Q: The target is an ArnR1-like winged helix-turn-helix domain-containing protein from Methanomicrobia.

Target sequence: MNTEGMPLWKGTLDIPPKIGDDTKKMKRGVSTRSRWEIIQDILDVIVTTENRAKKTRIMKMAYLDWKNFQRHFGFLIDSGFIVEIDDPSEGTVYGLTRRGKELRSKLKDLELVVSV

Starting minibinder: HSRVIKKLLKLEEGSDANRRRLVRVVREFLDIIGKEALIELLREIASRNINESFIEVIDEAIEILEEDAEEQ

Predicted starting complex, target first:
């Protein structure tokens, strides 16, 4: 019911109201976002978790399945936007590099400019 | 890539204030993500429901980036 044009009034009405589980978030987050919207969401999740986020938390909060997550997360690590940090208390966590913060800032700038 | 920057600067100066701002952001992205990723980003932005004048200047920026790639 977030979106849209799925057959919600026919198929959804037949289903018990287990609403808002994985179906709602997965549908919206996985198939409708562009690559760069997904990247922006990943960067935002990391920043909002104090620049120290566990891999599985990033995947869940960015609403990604494993395959898409590995593709985009791998690109971000390999390109130097995200770095792995060995945290003594939490184990392996991830943060944005200086380049990653710059990328996030410029994606925000671009969004702002084109929305007027 | 210095030829690309010169052409983008020319496009920037030939644009009104809002489009100039957009071209400047595009030019700055080149240093961050490189030409190939920038072309992909610009195509995605142009596919959104945005102002037609922005689409036109984005298409010109893509042409500039693609011409440099063909030079190789």
């Amino acid at each position: 019911m977030n979106t849209e044009g799925m057959p919600l009034w026919k198929g959804t009405l037949d289903i018990p109201p287990k609403i808002g589980d994985d179906t709602k978030k997965m549908k919206r987050g996985v198939s409708t976002r562009s690559r760069w919207e997904i990247i922006q969401d990943i960067l935002d999740v990391i920043v909002t978790t104090e620049n120290r986020a566990k891999k599985t938390r990033i995947m869940k909060m960015a609403y990604l399945d494993w395959k898409n997550f590995q593709r985009h997360f791998g690109f971000l690590i390999d390109s130097g936007f995200i770095v792995e940090i060995d945290d003594p208390s939490e184990g392996t966590v991830y943060g944005l590099t200086r380049r990653g913060k710059e990328l996030r800032s410029k994606l925000k700038d671009l969004e702002l400019v084109v929305s007027v | 890539h210095s030829r690309v920057i010169k052409k983008l600067l020319k496009l920037e100066e030939g644009s009104d204030a809002n489009r100039r701002r957009l071209v400047r952001v595009v030019r700055e992205f080149l240093d961050i993500i490189g030409k190939e990723a920038l072309i992909e980003l610009l195509r995605e932005i142009a596919s959104r429901n945005i102002n037609e004048s922005f689409i036109e200047v984005i298409d010109e920026a893509i042409e500039i980036l693609e011409e440099d790639a063909e030079e190789q």

All structures and binding outcomes here are computed, not measured.

What do the binder replacements N18->F, I32->W and E44->Q do together?

A: They are predicted to destabilize the complex severely, leaving no reliable pose. In the starting template, helix 2's N18 grazes target V113, its I32 nestles against target F81, E102, L103 and K106, and helix 3's E44 hydrogen-bonds to target S34. Tryptophan may crowd that pocket, but no replacement is isolated.

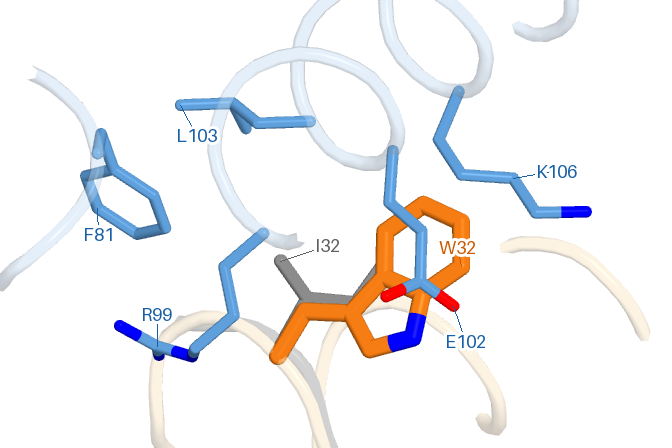
I32->W overlaid on the earlier pose near target F81, R99, E102, L103 and K106, with old side chain gray, new orange and target residues blue. Here and below, any dashes link polar atoms that lie close in one sampled model; the text goes by what most predictions agree on, which may be fewer bonds.

Q: What about I33->F in helix 2, with A37->Y and L41->M in helix 3?

A: The modelled interface deteriorates. F33 trades target W36 for I39, F75 and L103, Y37 reaches target R35, and M41 loses target L107. The binder shifts and I32 loses some contacts, perhaps to accommodate the larger rings.

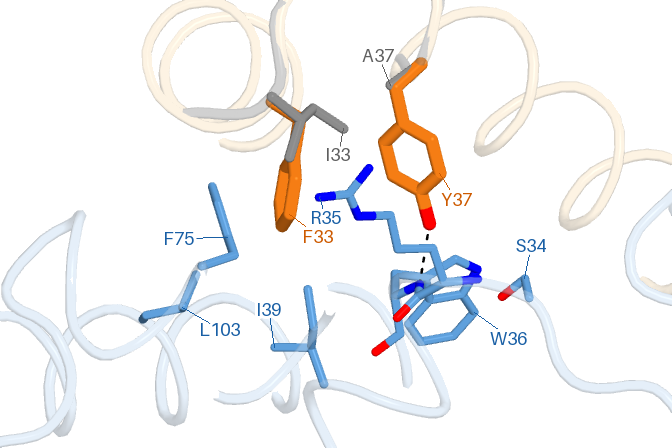
I33->F and A37->Y near target R35, W36, I39, F75 and L103, with the old binder overlaid.

Q: And R21->M with I32->A, both in helix 2?

A: The pair is predicted to destabilize the complex. M21 still touches target V113. A32 keeps the backbone hydrogen bond to target R99 but gives up isoleucine's packing, the likelier cause.

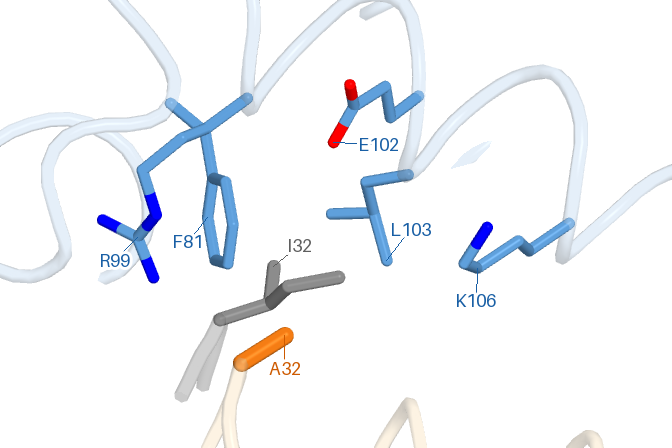
I32->A near target F81, R99, E102, L103 and K106.

Q: How does the loop replacement N49->E fare?

A: The modelled interface deteriorates. N49 has no lasting target contact, and glutamate only brushes target V114 and V116, poor partners for a charge. Binder L41 also loses target L107.

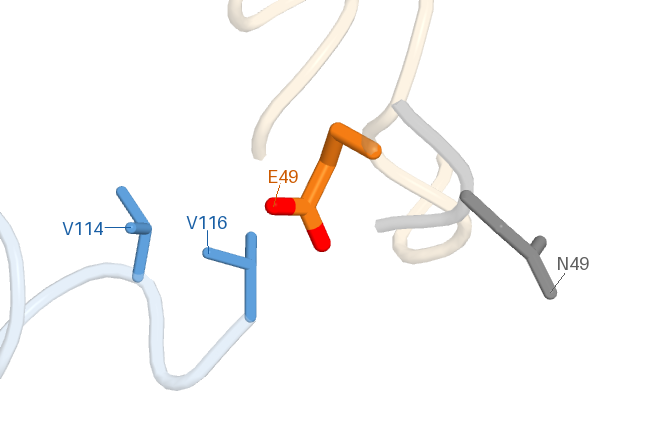
N49->E near target V114 and V116, with the old binder overlaid.

Q: What does A37->N do in helix 3?

A: It is predicted to stabilize the complex, and this candidate becomes the template. Alanine touches only target W36; asparagine also reaches F75 and hydrogen-bonds to R35. Binder E40 gains packing and a hydrogen bond with target W36. A compact amide seems to suit this partly polar, partly aromatic patch.

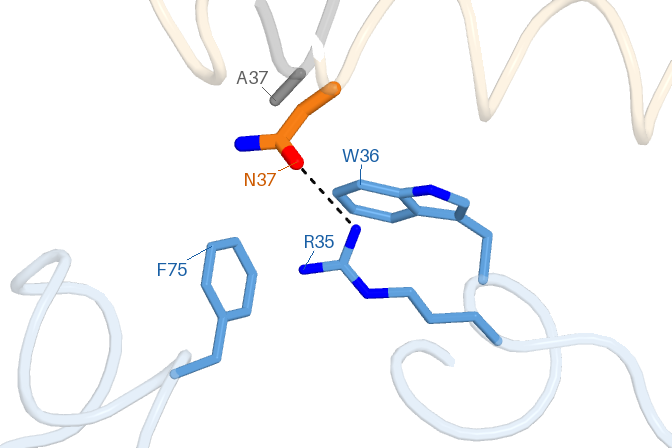
A37->N beside target R35, W36 and F75.

Q: What happens with E40->Y and L41->N in that helix?

A: The modelled interface deteriorates sharply, and no dependable pose emerges. Tyrosine cannot keep E40's salt bridge to target R35, while asparagine puts a polar group where L41 meets hydrophobic target W36, L107 and L110. Either could be responsible.

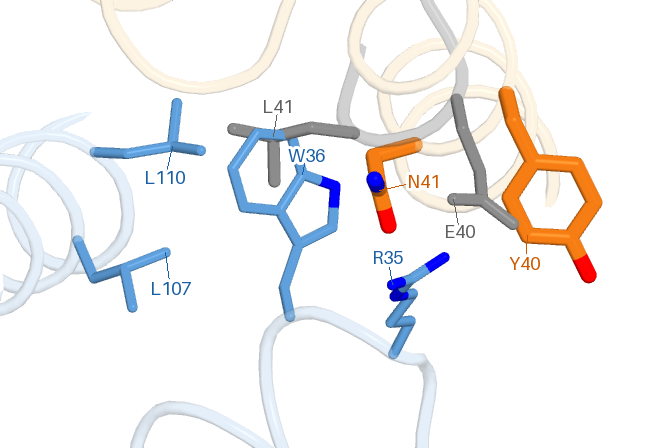
E40->Y and L41->N near target R35, W36, L107 and L110.

Q: And E40->D alone?

A: It is predicted to destabilize the complex. Aspartate keeps the salt bridge to target R35 and the hydrogen bond to W36, but stops packing against either. Binder L22 also loses target V114. Glutamate's length apparently matters alongside its charge.

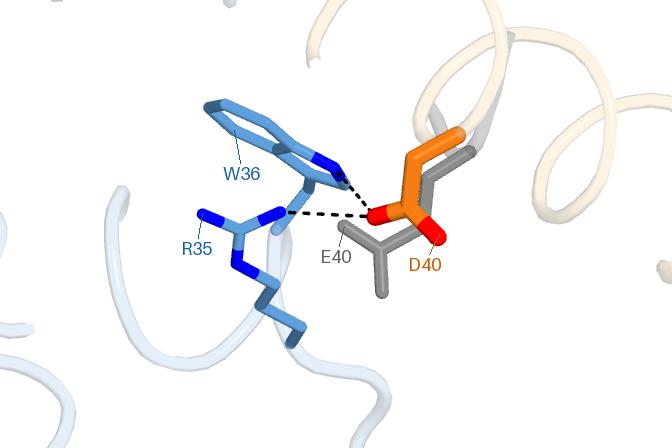
E40->D beside target R35 and W36.

Q: What about R21->F in helix 2?

A: A large destabilization of the complex is predicted. Phenylalanine keeps arginine's contact with target V113 and adds L110, but binder L22 loses target V113 and V114, and binder E28 loses its salt bridge to target K106. The rigid ring may push the helix out of position.

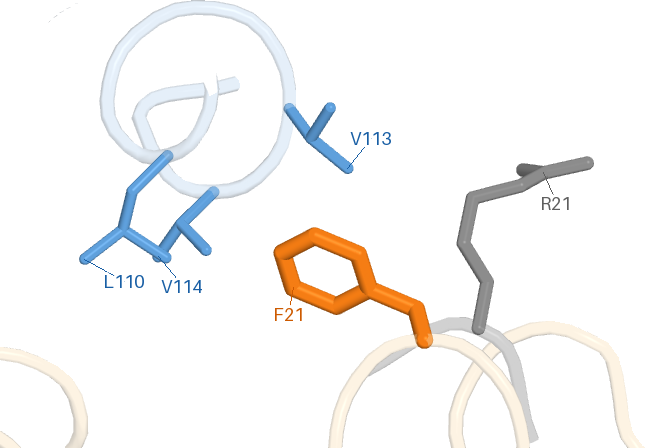
R21->F near target L110, V113 and V114, with the old binder overlaid.

Q: How do I32->V, L41->T and E44->Q fare?

A: The modelled interface deteriorates drastically, with no trustworthy pose. Valine shortens the side chain against target F81 and L103, threonine is smaller and more polar than the leucine against target L107 and L110, and glutamine alters the hydrogen-bond partner of target S34 and W36. Their effects cannot be separated.

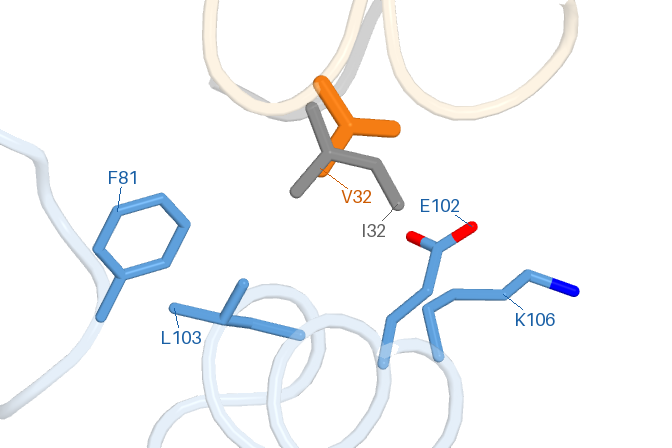
I32->V overlaid on the earlier pose near target F81, E102, L103 and K106.

Q: What do V25->I and E28->Q do in helix 2?

A: The modelled interface improves, and both enter the template. Valine touches only target L110, while the longer isoleucine also reaches D109 and V113. Q28 exchanges the salt bridge to target K106 for a hydrogen bond and still packs there. Broader packing may explain the gain, though neither replacement is seen alone.

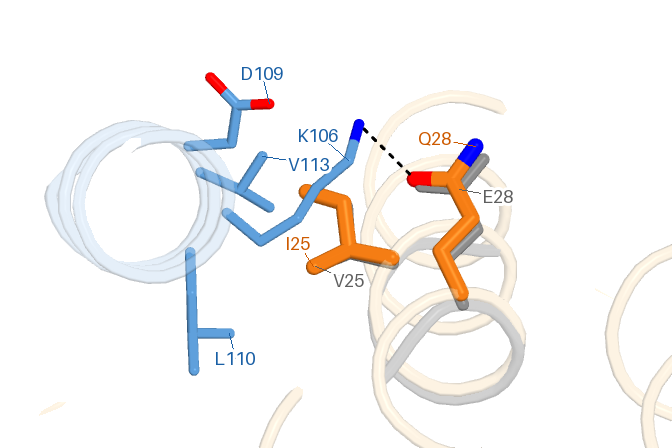
V25->I and E28->Q near target K106, D109, L110 and V113.

Q: And F29->L in helix 2, N51->R in the loop and F54->L in helix 4?

A: Together they are predicted to stabilize the complex, so all are carried forward. L29 keeps target K106 but loses L103, L107 and L110, while binder I33 picks up L103. L54 still touches target V114. Unlike the unengaged asparagine, R51 packs against target V114 and hydrogen-bonds to the backbone from V113 to S115. That grip plausibly helps, but the credit belongs to the set.

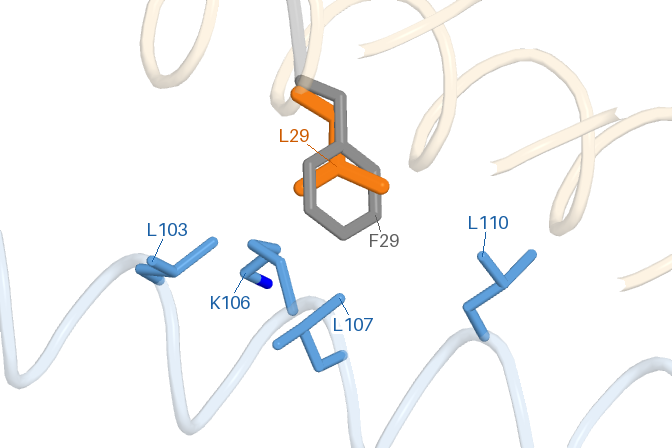
F29->L near target L103, K106, L107 and L110.

Q: What does I58->F do in helix 4?

A: The modelled interface deteriorates. Phenylalanine presses against target V114, which isoleucine only skims, but binder I50 and R51 lose their hold on that valine. The ring seems to displace more useful contacts.

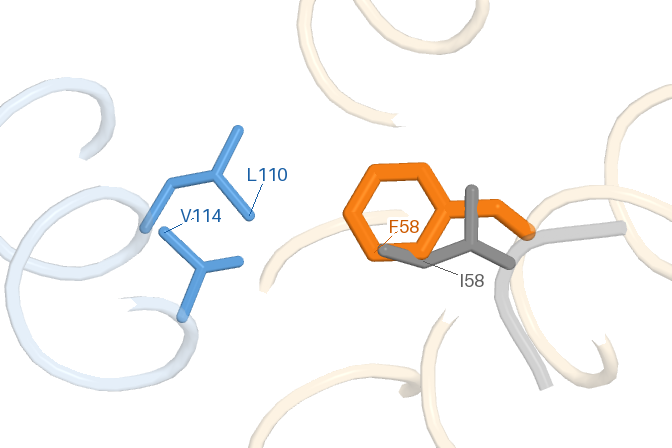
I58->F near target L110 and V114.

Q: And I50->R in the loop?

A: This is predicted to destabilize the complex. I50 rests against target V114, whereas arginine finds no stable partner, and neighboring R51 loses bonds to target V113 and V114. Hydrophobic packing here probably steadies the loop.

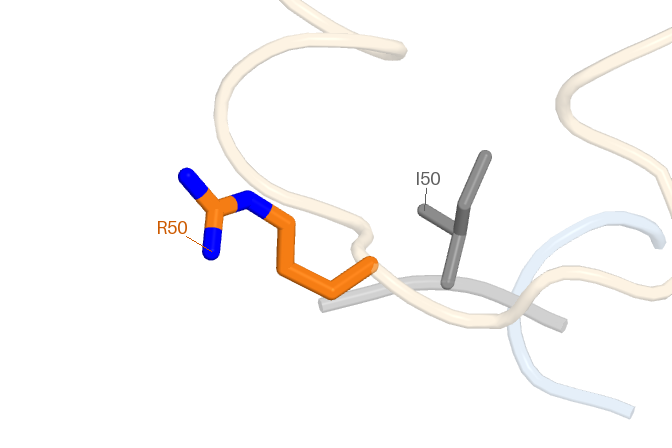
I50->R with the old binder overlaid and no target residue close enough to draw.

Q: What about E40->D, I45->K and R51->N?

A: The modelled interface deteriorates. D40 loses packing against target W36. In helix 3, K45 gains a salt bridge to target E111 but loses isoleucine's contact with V114, and N51 gives up arginine's bonds to the target backbone. Since E40->D is unfavorable alone, the others' shares are uncertain.

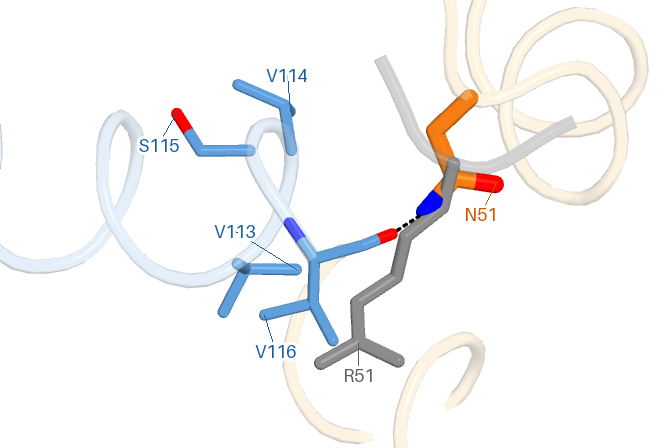
R51->N near target V113, V114, S115 and V116.

Q: How do I32->A, L41->I and E44->S fare?

A: They are predicted to destabilize the complex. A32 bonds to target R99 through its backbone but vacates the pocket, I41 keeps target W36 while losing L107 and L110, and S44 is seemingly too short for glutamate's bonds to target S34 and W36. Each loss could contribute.

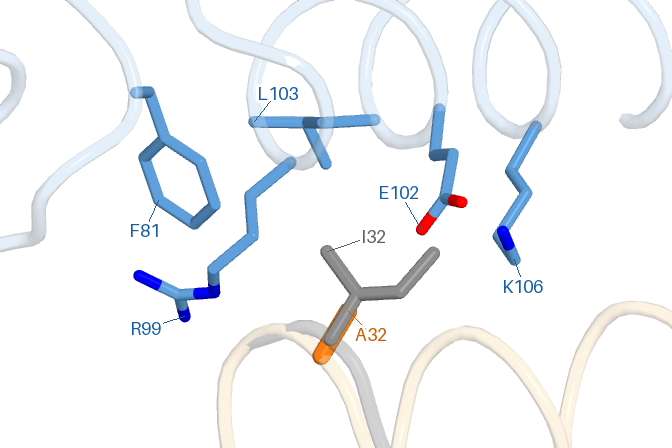
I32->A near target F81, R99, E102, L103 and K106.

Q: And N18->K with L22->I in helix 2?

A: The modelled interface is about as good as before, and the template stays. K18 packs against target V113, which asparagine only grazes, and hydrogen-bonds to V116's backbone. I22 keeps leucine's contact with V113. Binder I25 and R51 lose contacts with that same target residue, possibly cancelling the gain.

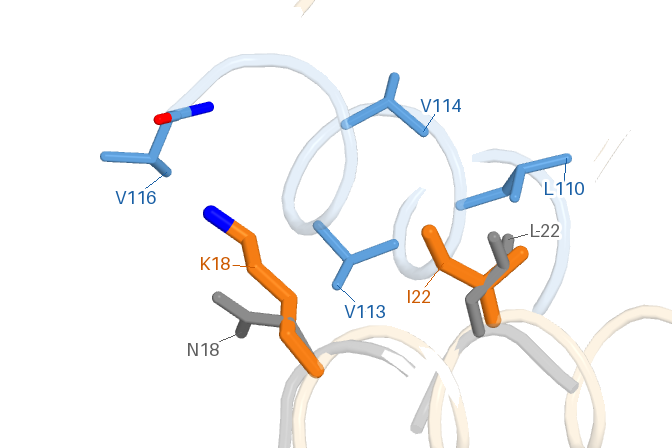
N18->K and L22->I near target L110, V113, V114 and V116.

Q: What about E13->R in a loop, with R19->G and R27->T in helix 2?

A: Predicted stability is essentially unchanged, so none is kept. These positions make no persistent target contact before or after, which probably explains the tolerance.

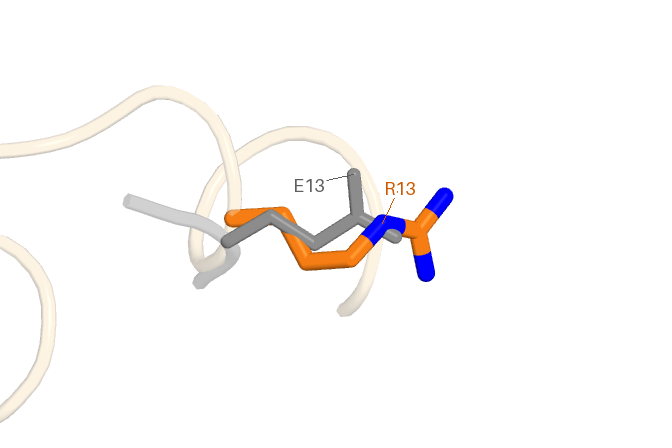
E13->R, with no target residue close enough to draw.

Q: Which design comes out best?

A: The template carrying V25->I, E28->Q, F29->L, A37->N, N51->R and F54->L. Its modelled interface is confident and greatly improved over the start.

Final sequence: HSRVIKKLLKLEEGSDANRRRLVRIVRQLLDIIGKENLIELLREIASRNIRESLIEVIDEAIEILEEDAEEQ

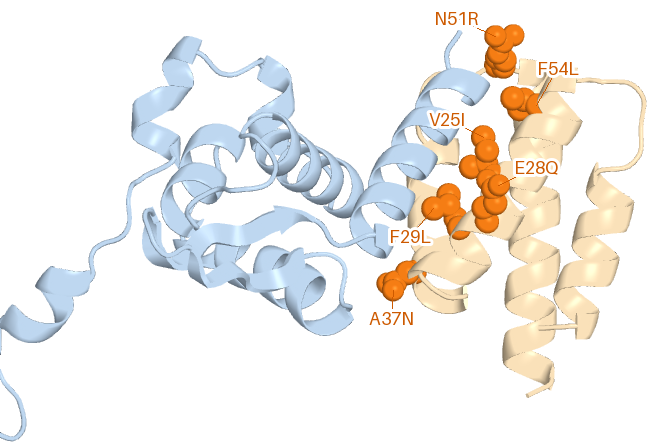
The final complex, with target pale blue, binder pale orange and side chains differing from the start as orange spheres.

Q: What does this target want from a binder?

A: The predictions favor aliphatic side chains along the target's hydrophobic face: binder I32 against F81 and L103, L41 against W36, L107 and L110, I25 and I45 against L110, and I50 against V114. Around target S34, R35 and W36, they favor polar side chains that also pack: asparagine at binder 37 and glutamate at 40 and 44. Binder Q28 at target K106 and R51 along the target's terminal backbone also fit, though both arrive with other replacements.

The predictions disfavor phenylalanine at binder 21 or 58, aspartate at 40, glutamate at 49 and arginine at 50. Every candidate altering I32 or L41 also fares worse, although always with accompanying changes. Above all, they argue against adding a contact at the expense of the neighbors' existing ones.